# Fitting a nanobody to the loops of serine acetyltransferase

How does a binder grip a surface made of loops, with no deep pocket to fill? The site considered here, on bacterial serine acetyltransferase, offers proline rings, glycines that leave the backbone exposed, and a scattering of charges. A binder has to cover the nonpolar parts while finding partners for the polar groups it takes out of water.

Target sequence: MVESITKPIVSATEADWSREKPSNWWEPSRQLLKSIRNYQKWQQQGGIFGYFLCRWNIIQYRFWSVVTATDIPLNCQIQGGLVLPHPNGIVIHPSASIGPNCMIFQQVTIVADVKIGGHVDIGAGAKIIRSVTIGDHALIGANAVVICDVPPGATAVGIPAKIIEKKTPKV

Starting nanobody (VHH): QVQLAESGGGLVQPGGSLRLSCSASGGIDSLSWVGWYRQAPGKQRELVASIWLDSDGKTNYADSVKGRFTISRDNVEKRVYLEMNNLKPEDTAVYYCNAYEGRDSYWGQGTQVTVSS

The two are predicted to dock like this:
Amino acid sequence: MVESITKPIVSATEADWSREKPSNWWEPSRQLLKSIRNYQKWQQQGGIFGYFLCRWNIIQYRFWSVVTATDIPLNCQIQGGLVLPHPNGIVIHPSASIGPNCMIFQQVTIVADVKIGGHVDIGAGAKIIRSVTIGDHALIGANAVVICDVPPGATAVGIPAKIIEKKTPKV
Amino acid sequence: QVQLAESGGGLVQPGGSLRLSCSASGGIDSLSWVGWYRQAPGKQRELVASIWLDSDGKTNYADSVKGRFTISRDNVEKRVYLEMNNLKPEDTAVYYCNAYEGRDSYWGQGTQVTVSS
């Protein structure tokens, strides 16, 4: 076969919630996310049952936040399918928005008013430290310091982060 | 396999105006982002303006060109324009159009802009 398309393309628009589903109790990153998702669900319900279920998930959230050493707020604006392979040291501002099916590694910082599209992979230690837009399917290199917008599908690396250039077509 | 073509460069007096145009072989509907870069002799290539095509139409400008340059799209002619006003000698450079289609990046061949009295 000359060309292959055997690997499925991860959607930037349709969340794959199975990516967040814990398979056992001791999956701390997935348990953390589950507590956040359930908190947000029950907060919308209201009533006596919504109140108590909301409080239960706050307790779960606090426990798993300690275990993971993670600072992702309960009122985050993160769409489904988030994968945190190593959650420790992640800090996300509540005003940041993150699209579906992203992957975020350890020690990543995301400040206020950052807009991240779907299927964005953010390497360990990356700092997104200005109000920027990161396009769908972008790749953020490990330890990159992102201070400017990243185009869709682009790879940004370095300090300060720059777009890795593709070779220029010749005439 | 998108091919980009720039046009509209030339020689102009200080204070003058030029409009650069960037076209794509399959039209701009498949592109998500377009940026104009420039490279002066002996200097590094720099991004001067950009526009998001598949979202809210957000534009960004380098501090050196804010208020003087305007990037826009024309959905009828399927082009991206860079309107350059109040040109200064330091704007002299080769201007390049860069575009993204998914993860693929394409560059034009460049168009010379010279601002000289």

Residues are numbered sequentially along each chain, without an antibody numbering scheme. Every structure and binding effect described here was predicted by computer, not measured.

In the starting model, the binder's S32, W33, W52 and Y100 gathered around the target's P152, while its W52, K58 and N60 made polar contacts with the target's D149. Each variant was built from, and compared with, the best design up to that point, called the parent sequence.

## 1. D56E and R103A

The binder's D56, in CDR2, had no lasting contact with the target. Its R103, in CDR3, hydrogen-bonded to the target's H119 and lay against H137 and G153. With glutamate at 56 and alanine at 103, predicted binding was stronger.

E56 formed a salt bridge with the target's K115, plausibly because glutamate reaches one carbon farther than aspartate. A103 kept only the H137 contact, and the binder's Y100 lost touch with the target's A154. Neither swap can be credited alone, but both entered the parent sequence.

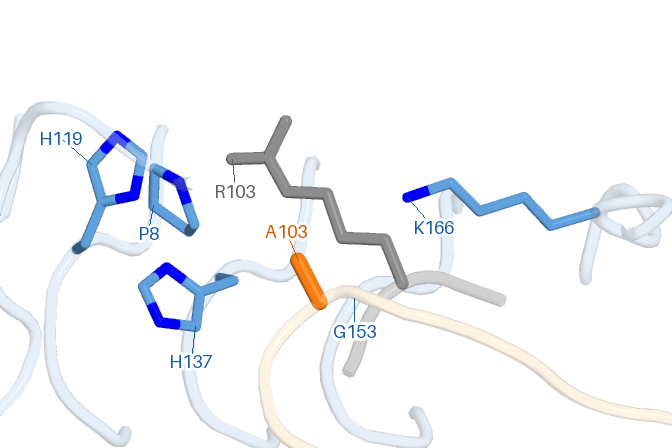
R103A near the target's H119, H137 and G153, with the old side chain in gray, the new one in orange and target residues in blue. Dashes in these pictures mark polar contacts in a single prediction; the description keeps to bonds found in a majority of the models.

## 2. W52S

W52, in CDR2, spread across the target's T133, G135, V150, P151 and P152 and hydrogen-bonded to D149. With serine in its place, the design was predicted to bind far more weakly.

No reliable bound structure emerged. Serine can hydrogen-bond, but it probably covers far too little surface to stand in for an indole ring.

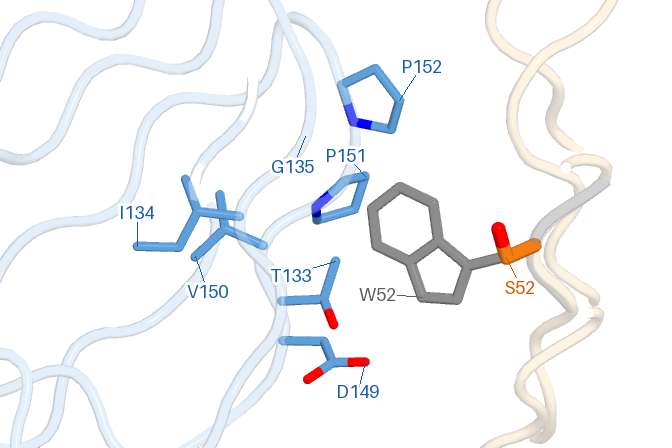
W52S overlaid on the parent's pose, beside the target's T133, G135 and D149 to P152.

## 3. S32N

S32, in CDR1, only grazed the target's P152. Changing it to asparagine made predicted binding much weaker.

The model could not place this variant with confidence. So faint a contact does not explain the loss, although a larger side chain might crowd its neighbors or reshape the loop.

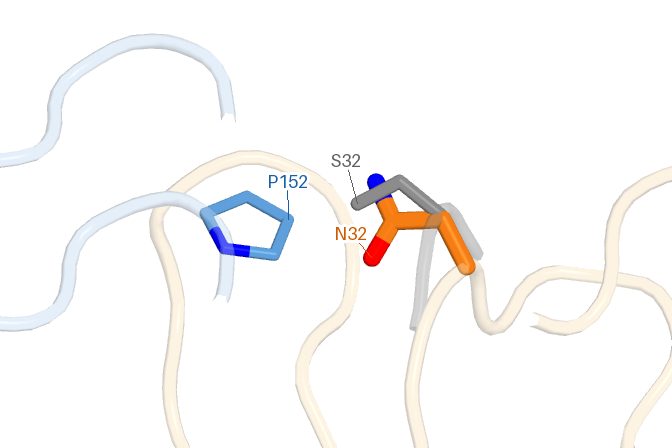
S32N next to the target's P152.

## 4. Y100F

Y100, in CDR3, rested on the target's P151, P152 and G153. Phenylalanine keeps the ring and removes the hydroxyl. This variant underperformed in silico by a wide margin.

Its binding mode was uncertain. The polar tip may have mattered, though tyrosine had shown no hydrogen bond to the target that would account for this.

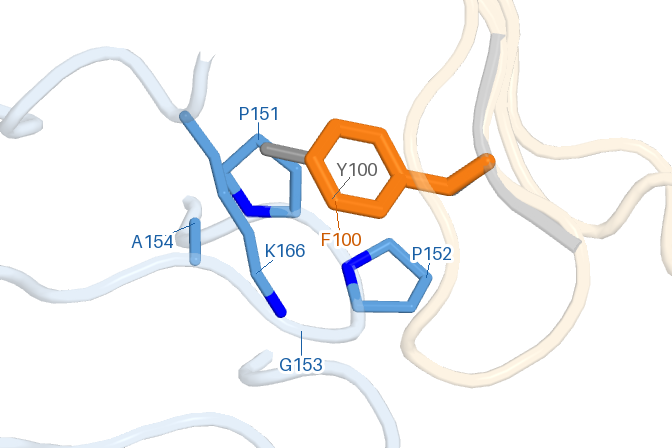
Y100F superimposed on the parent's pose, near the target's P151 to A154.

## 5. K58R

The binder's K58, in CDR2, lay against the target's D149 and formed a salt bridge with it. Arginine preserves the positive charge. Predicted binding was nevertheless far weaker.

No dependable complex was found. Charge alone seems insufficient here: arginine's broad guanidinium group may not fit where lysine's compact amine did, with the binder's W52 and N60 sharing the same aspartate.

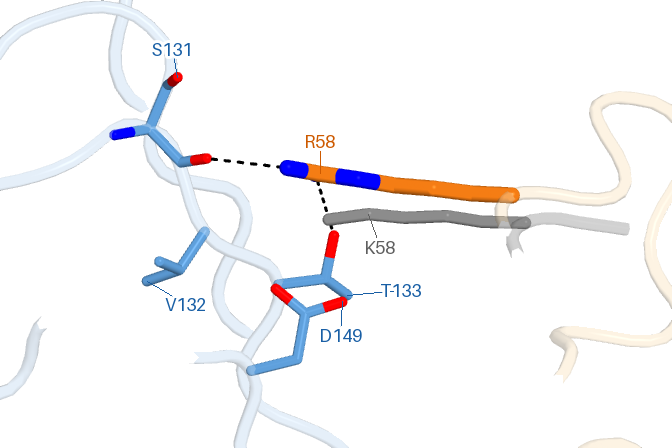
K58R beside the target's S131, V132, T133 and D149.

## 6. Y100L

Here the tyrosine covering the target's P151, P152 and G153 became leucine, which is shorter and branched. The variant was predicted to bind much more weakly.

It had no convincing docked position. Together with phenylalanine, this suggested that a purely hydrophobic side chain was not enough at position 100.

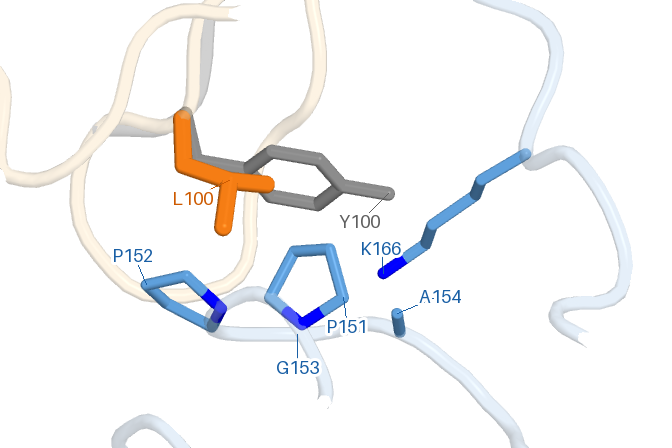
Y100L laid onto the parent's pose, with the target's P151 to A154.

## 7. W52L

Leucine replaced the tryptophan that spanned the target's T133, G135 and V150 to P152 and hydrogen-bonded to D149. The design underperformed badly in silico.

The model settled on no trustworthy arrangement. Leucine is nonpolar but has neither a broad face nor a hydrogen-bond donor. With serine also disfavored, the position appeared to need tryptophan's size, and perhaps its ring NH too.

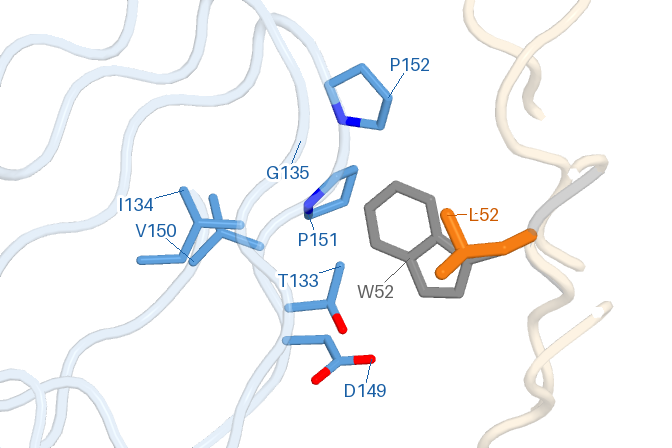
W52L overlaid on the parent's pose, facing the target's T133, G135 and D149 to P152.

## 8. A103Q

The binder's A103 touched the target's H137. Lengthening it to glutamine left predicted binding essentially unchanged.

Q103 stayed against H137, hydrogen-bonded to it and made a backbone hydrogen bond with the target's K166. The binder's N60 also settled against D149. These additions may only have repaid the cost of desolvating and immobilizing a flexible side chain. The parent sequence kept alanine.

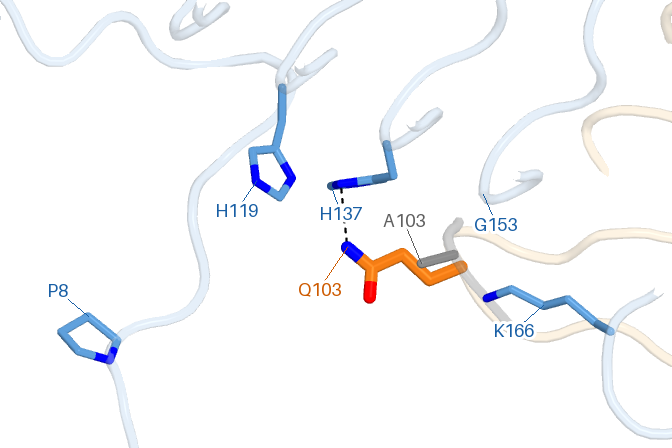
A103Q near the target's H137, G153 and K166.

## 9. Y100R

The tyrosine lying on the target's P151, P152 and G153 was swapped for arginine, which is long, flexible and positively charged. This variant was predicted to bind far more tightly.

R100 still lay along both prolines, and it added a hydrogen bond to the P152 backbone and a salt bridge with the target's E165. Elsewhere, the binder's N60 pressed against D149 and its W107 met the target's P169, while W52 lost contact with P151.

Arginine probably did two jobs, covering the prolines with its hydrocarbon stem and engaging polar partners with its tip. Phenylalanine and leucine could have done only the first. Y100R joined the parent sequence.

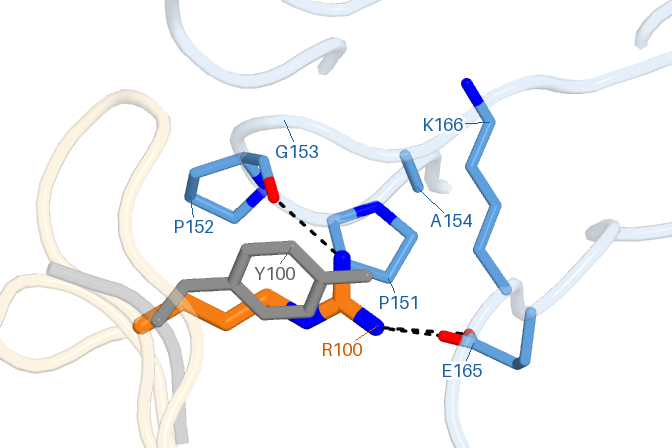
Y100R among the target's P151, P152, G153 and E165.

## 10. R100T

R100 now linked the target's P151, P152 and E165. Putting threonine there made predicted binding far weaker.

No credible complex resulted. Threonine has a hydroxyl, as tyrosine does, but is short and uncharged, so polarity without reach was apparently insufficient.

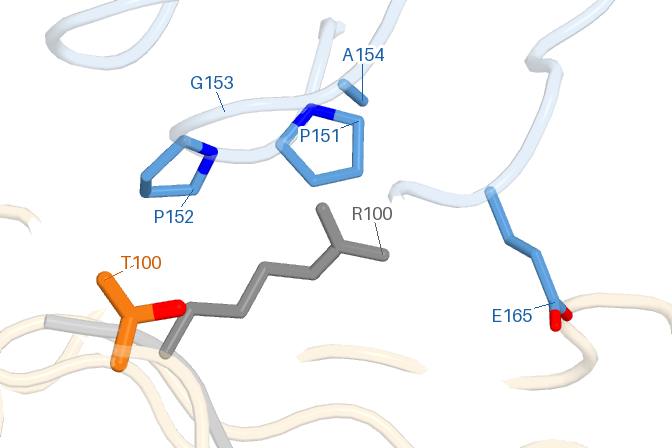
R100T near the target's P151, P152 and E165.

## 11. G102T

G102, in CDR3, brushed the target's D136, H137, P152 and G153. With threonine there, the design underperformed in silico.

T102 made the same light contacts, so these do not explain the decline. One possibility is that the loop needs a backbone shape that glycine adopts more easily than a branched residue. Glycine stayed.

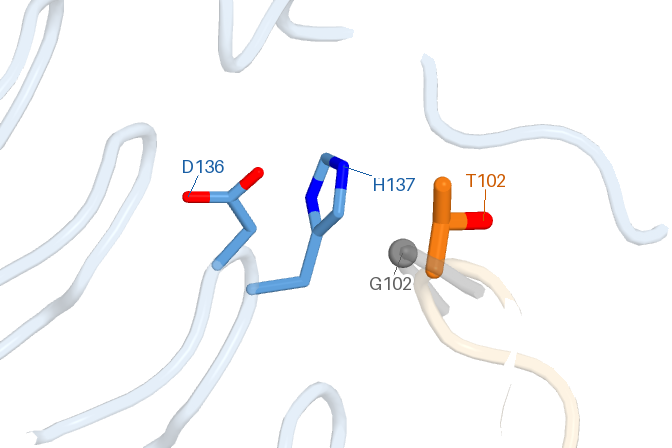
G102T beside the target's D136 and H137.

## 12. S32F and G102R

The binder's S32 skimmed the target's P152, and its G102 sat lightly against D136, H137, P152 and G153. They became phenylalanine and arginine, respectively. The pair was predicted to bind much more weakly.

F32 still only grazed P152, whereas R102 touched the target's T13 and formed a salt bridge with D136. That bridge did not rescue the design. Either swap could be responsible, since enlarging each position separately had already been unfavorable.

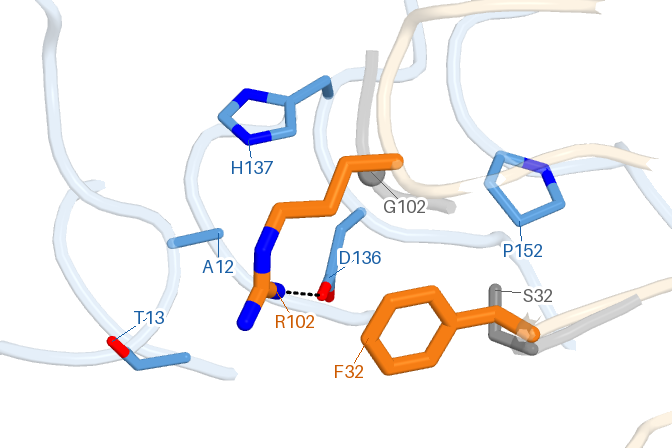
G102R and S32F, with the target's T13, D136, H137 and P152.

## 13. D104K

D104, in CDR3, made no persistent contact with the target. Reversing its charge with lysine gave a variant that outperformed the parent sequence in silico.

K104 made no persistent contact either, and the binder's W107 lost its contact with the target's P169. The contacts therefore leave the gain unexplained. Longer-range attraction to the target's acidic residues, or a shift in loop shape, is conceivable. D104K was carried forward.

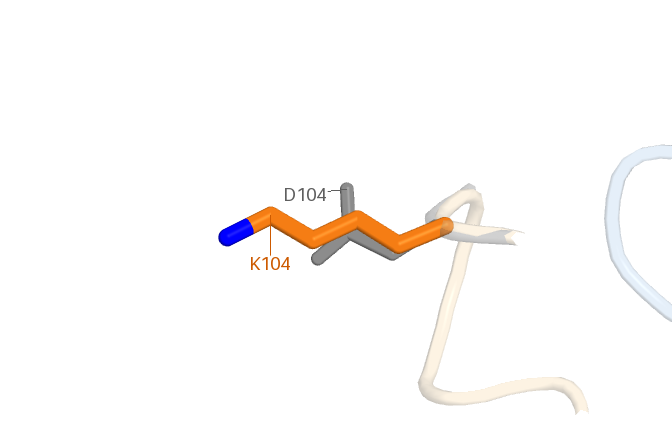
D104K, with no target residue close enough to be drawn.

## 14. R100Q and A103L

The binder's R100 engaged the target's P151, P152 and E165, and its A103 touched H137. With glutamine at 100 and leucine at 103, predicted binding was far weaker.

The complex could not be modelled reliably. Glutamine cannot form the E165 salt bridge, which makes it a natural suspect, but leucine was never tested alone and may have contributed.

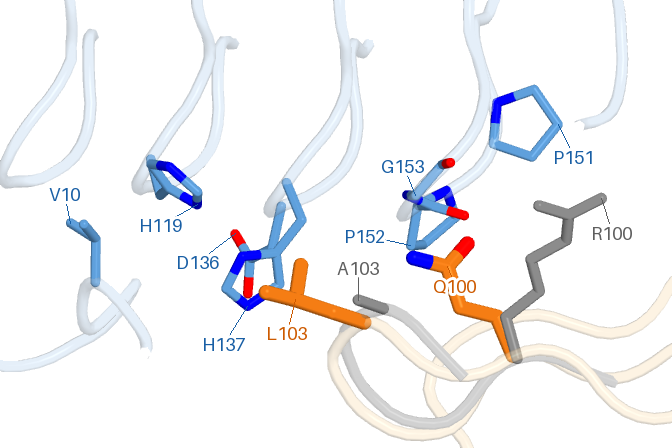
R100Q and A103L superimposed on the parent's pose, near the target's H137, P151 and P152.

## 15. W52S

Serine was tried at 52 again, now in a parent sequence carrying R100 and K104. The tryptophan covered the target's T133, G135, V150 and P152 and hydrogen-bonded to D149. The variant was predicted to bind far more weakly.

As before, its placement was unresolved. The changes in CDR3 had apparently not made the large CDR2 ring dispensable.

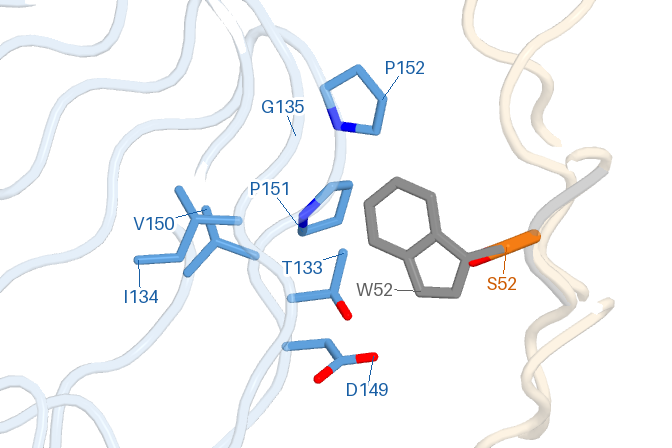
W52S laid onto the parent's pose, by the target's T133, G135 and D149 to P152.

## 16. K58E

Glutamate replaced the binder's lysine that leaned on the target's D149 and paired with its charge. This variant greatly underperformed in silico.

It gave no reliable bound structure. The swap likely turned attraction into repulsion. Since arginine had also fared poorly, both the charge and the shape of lysine seemed to matter.

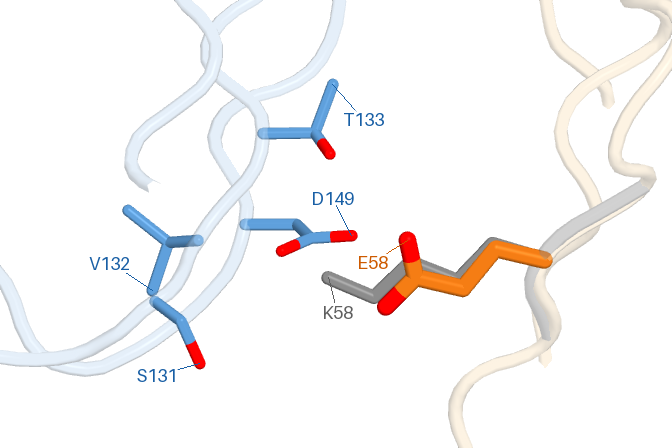
K58E beside the target's S131, V132, T133 and D149.

## The best design

Variant 13 was the best overall, carrying D56E, Y100R, R103A and D104K. It had a confidently modelled interface and was predicted to bind far more tightly than the starting nanobody.

Final sequence: QVQLAESGGGLVQPGGSLRLSCSASGGIDSLSWVGWYRQAPGKQRELVASIWLDSEGKTNYADSVKGRFTISRDNVEKRVYLEMNNLKPEDTAVYYCNAREGAKSYWGQGTQVTVSS

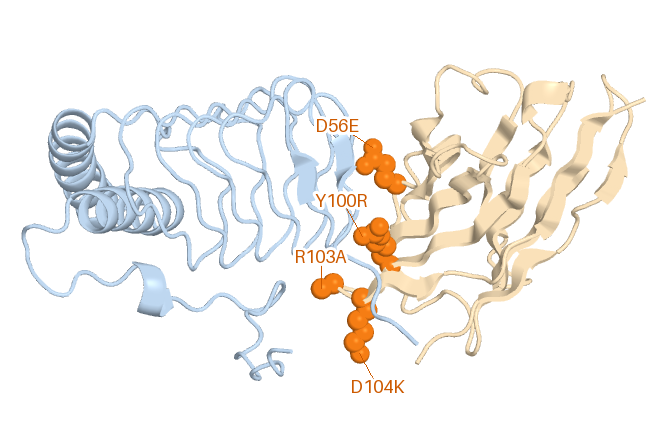
The whole final complex, with the target in pale blue, the binder in pale orange and side chains that differ from the start as orange spheres.

## What this target wants from a binder

The predictions favor broad coverage of the target's D149 to P152 stretch, flanked by well-placed charges. On the binder, that means tryptophan at 52, lying across the loops and hydrogen-bonding to D149, and lysine at 58, pairing with the same aspartate. Position 100 favors arginine, which covers the prolines while reaching the P152 backbone and E165. The binder's W33 on the prolines and N60 at D149 complete this core, though neither was varied.

Around it, the predictions favor lysine over aspartate at 104, for reasons that remain unclear. Glutamate at 56 pairs with the target's K115, but its benefit was never separated from that of R103A. Alanine and glutamine serve about equally at 103.

The computed results argue against shrinking W52, replacing K58 even with arginine, putting short or purely hydrophobic residues at 100, and enlarging S32 or G102. At this site, a lightly touching residue was not necessarily free to change, and extra contacts did not guarantee stronger predicted binding.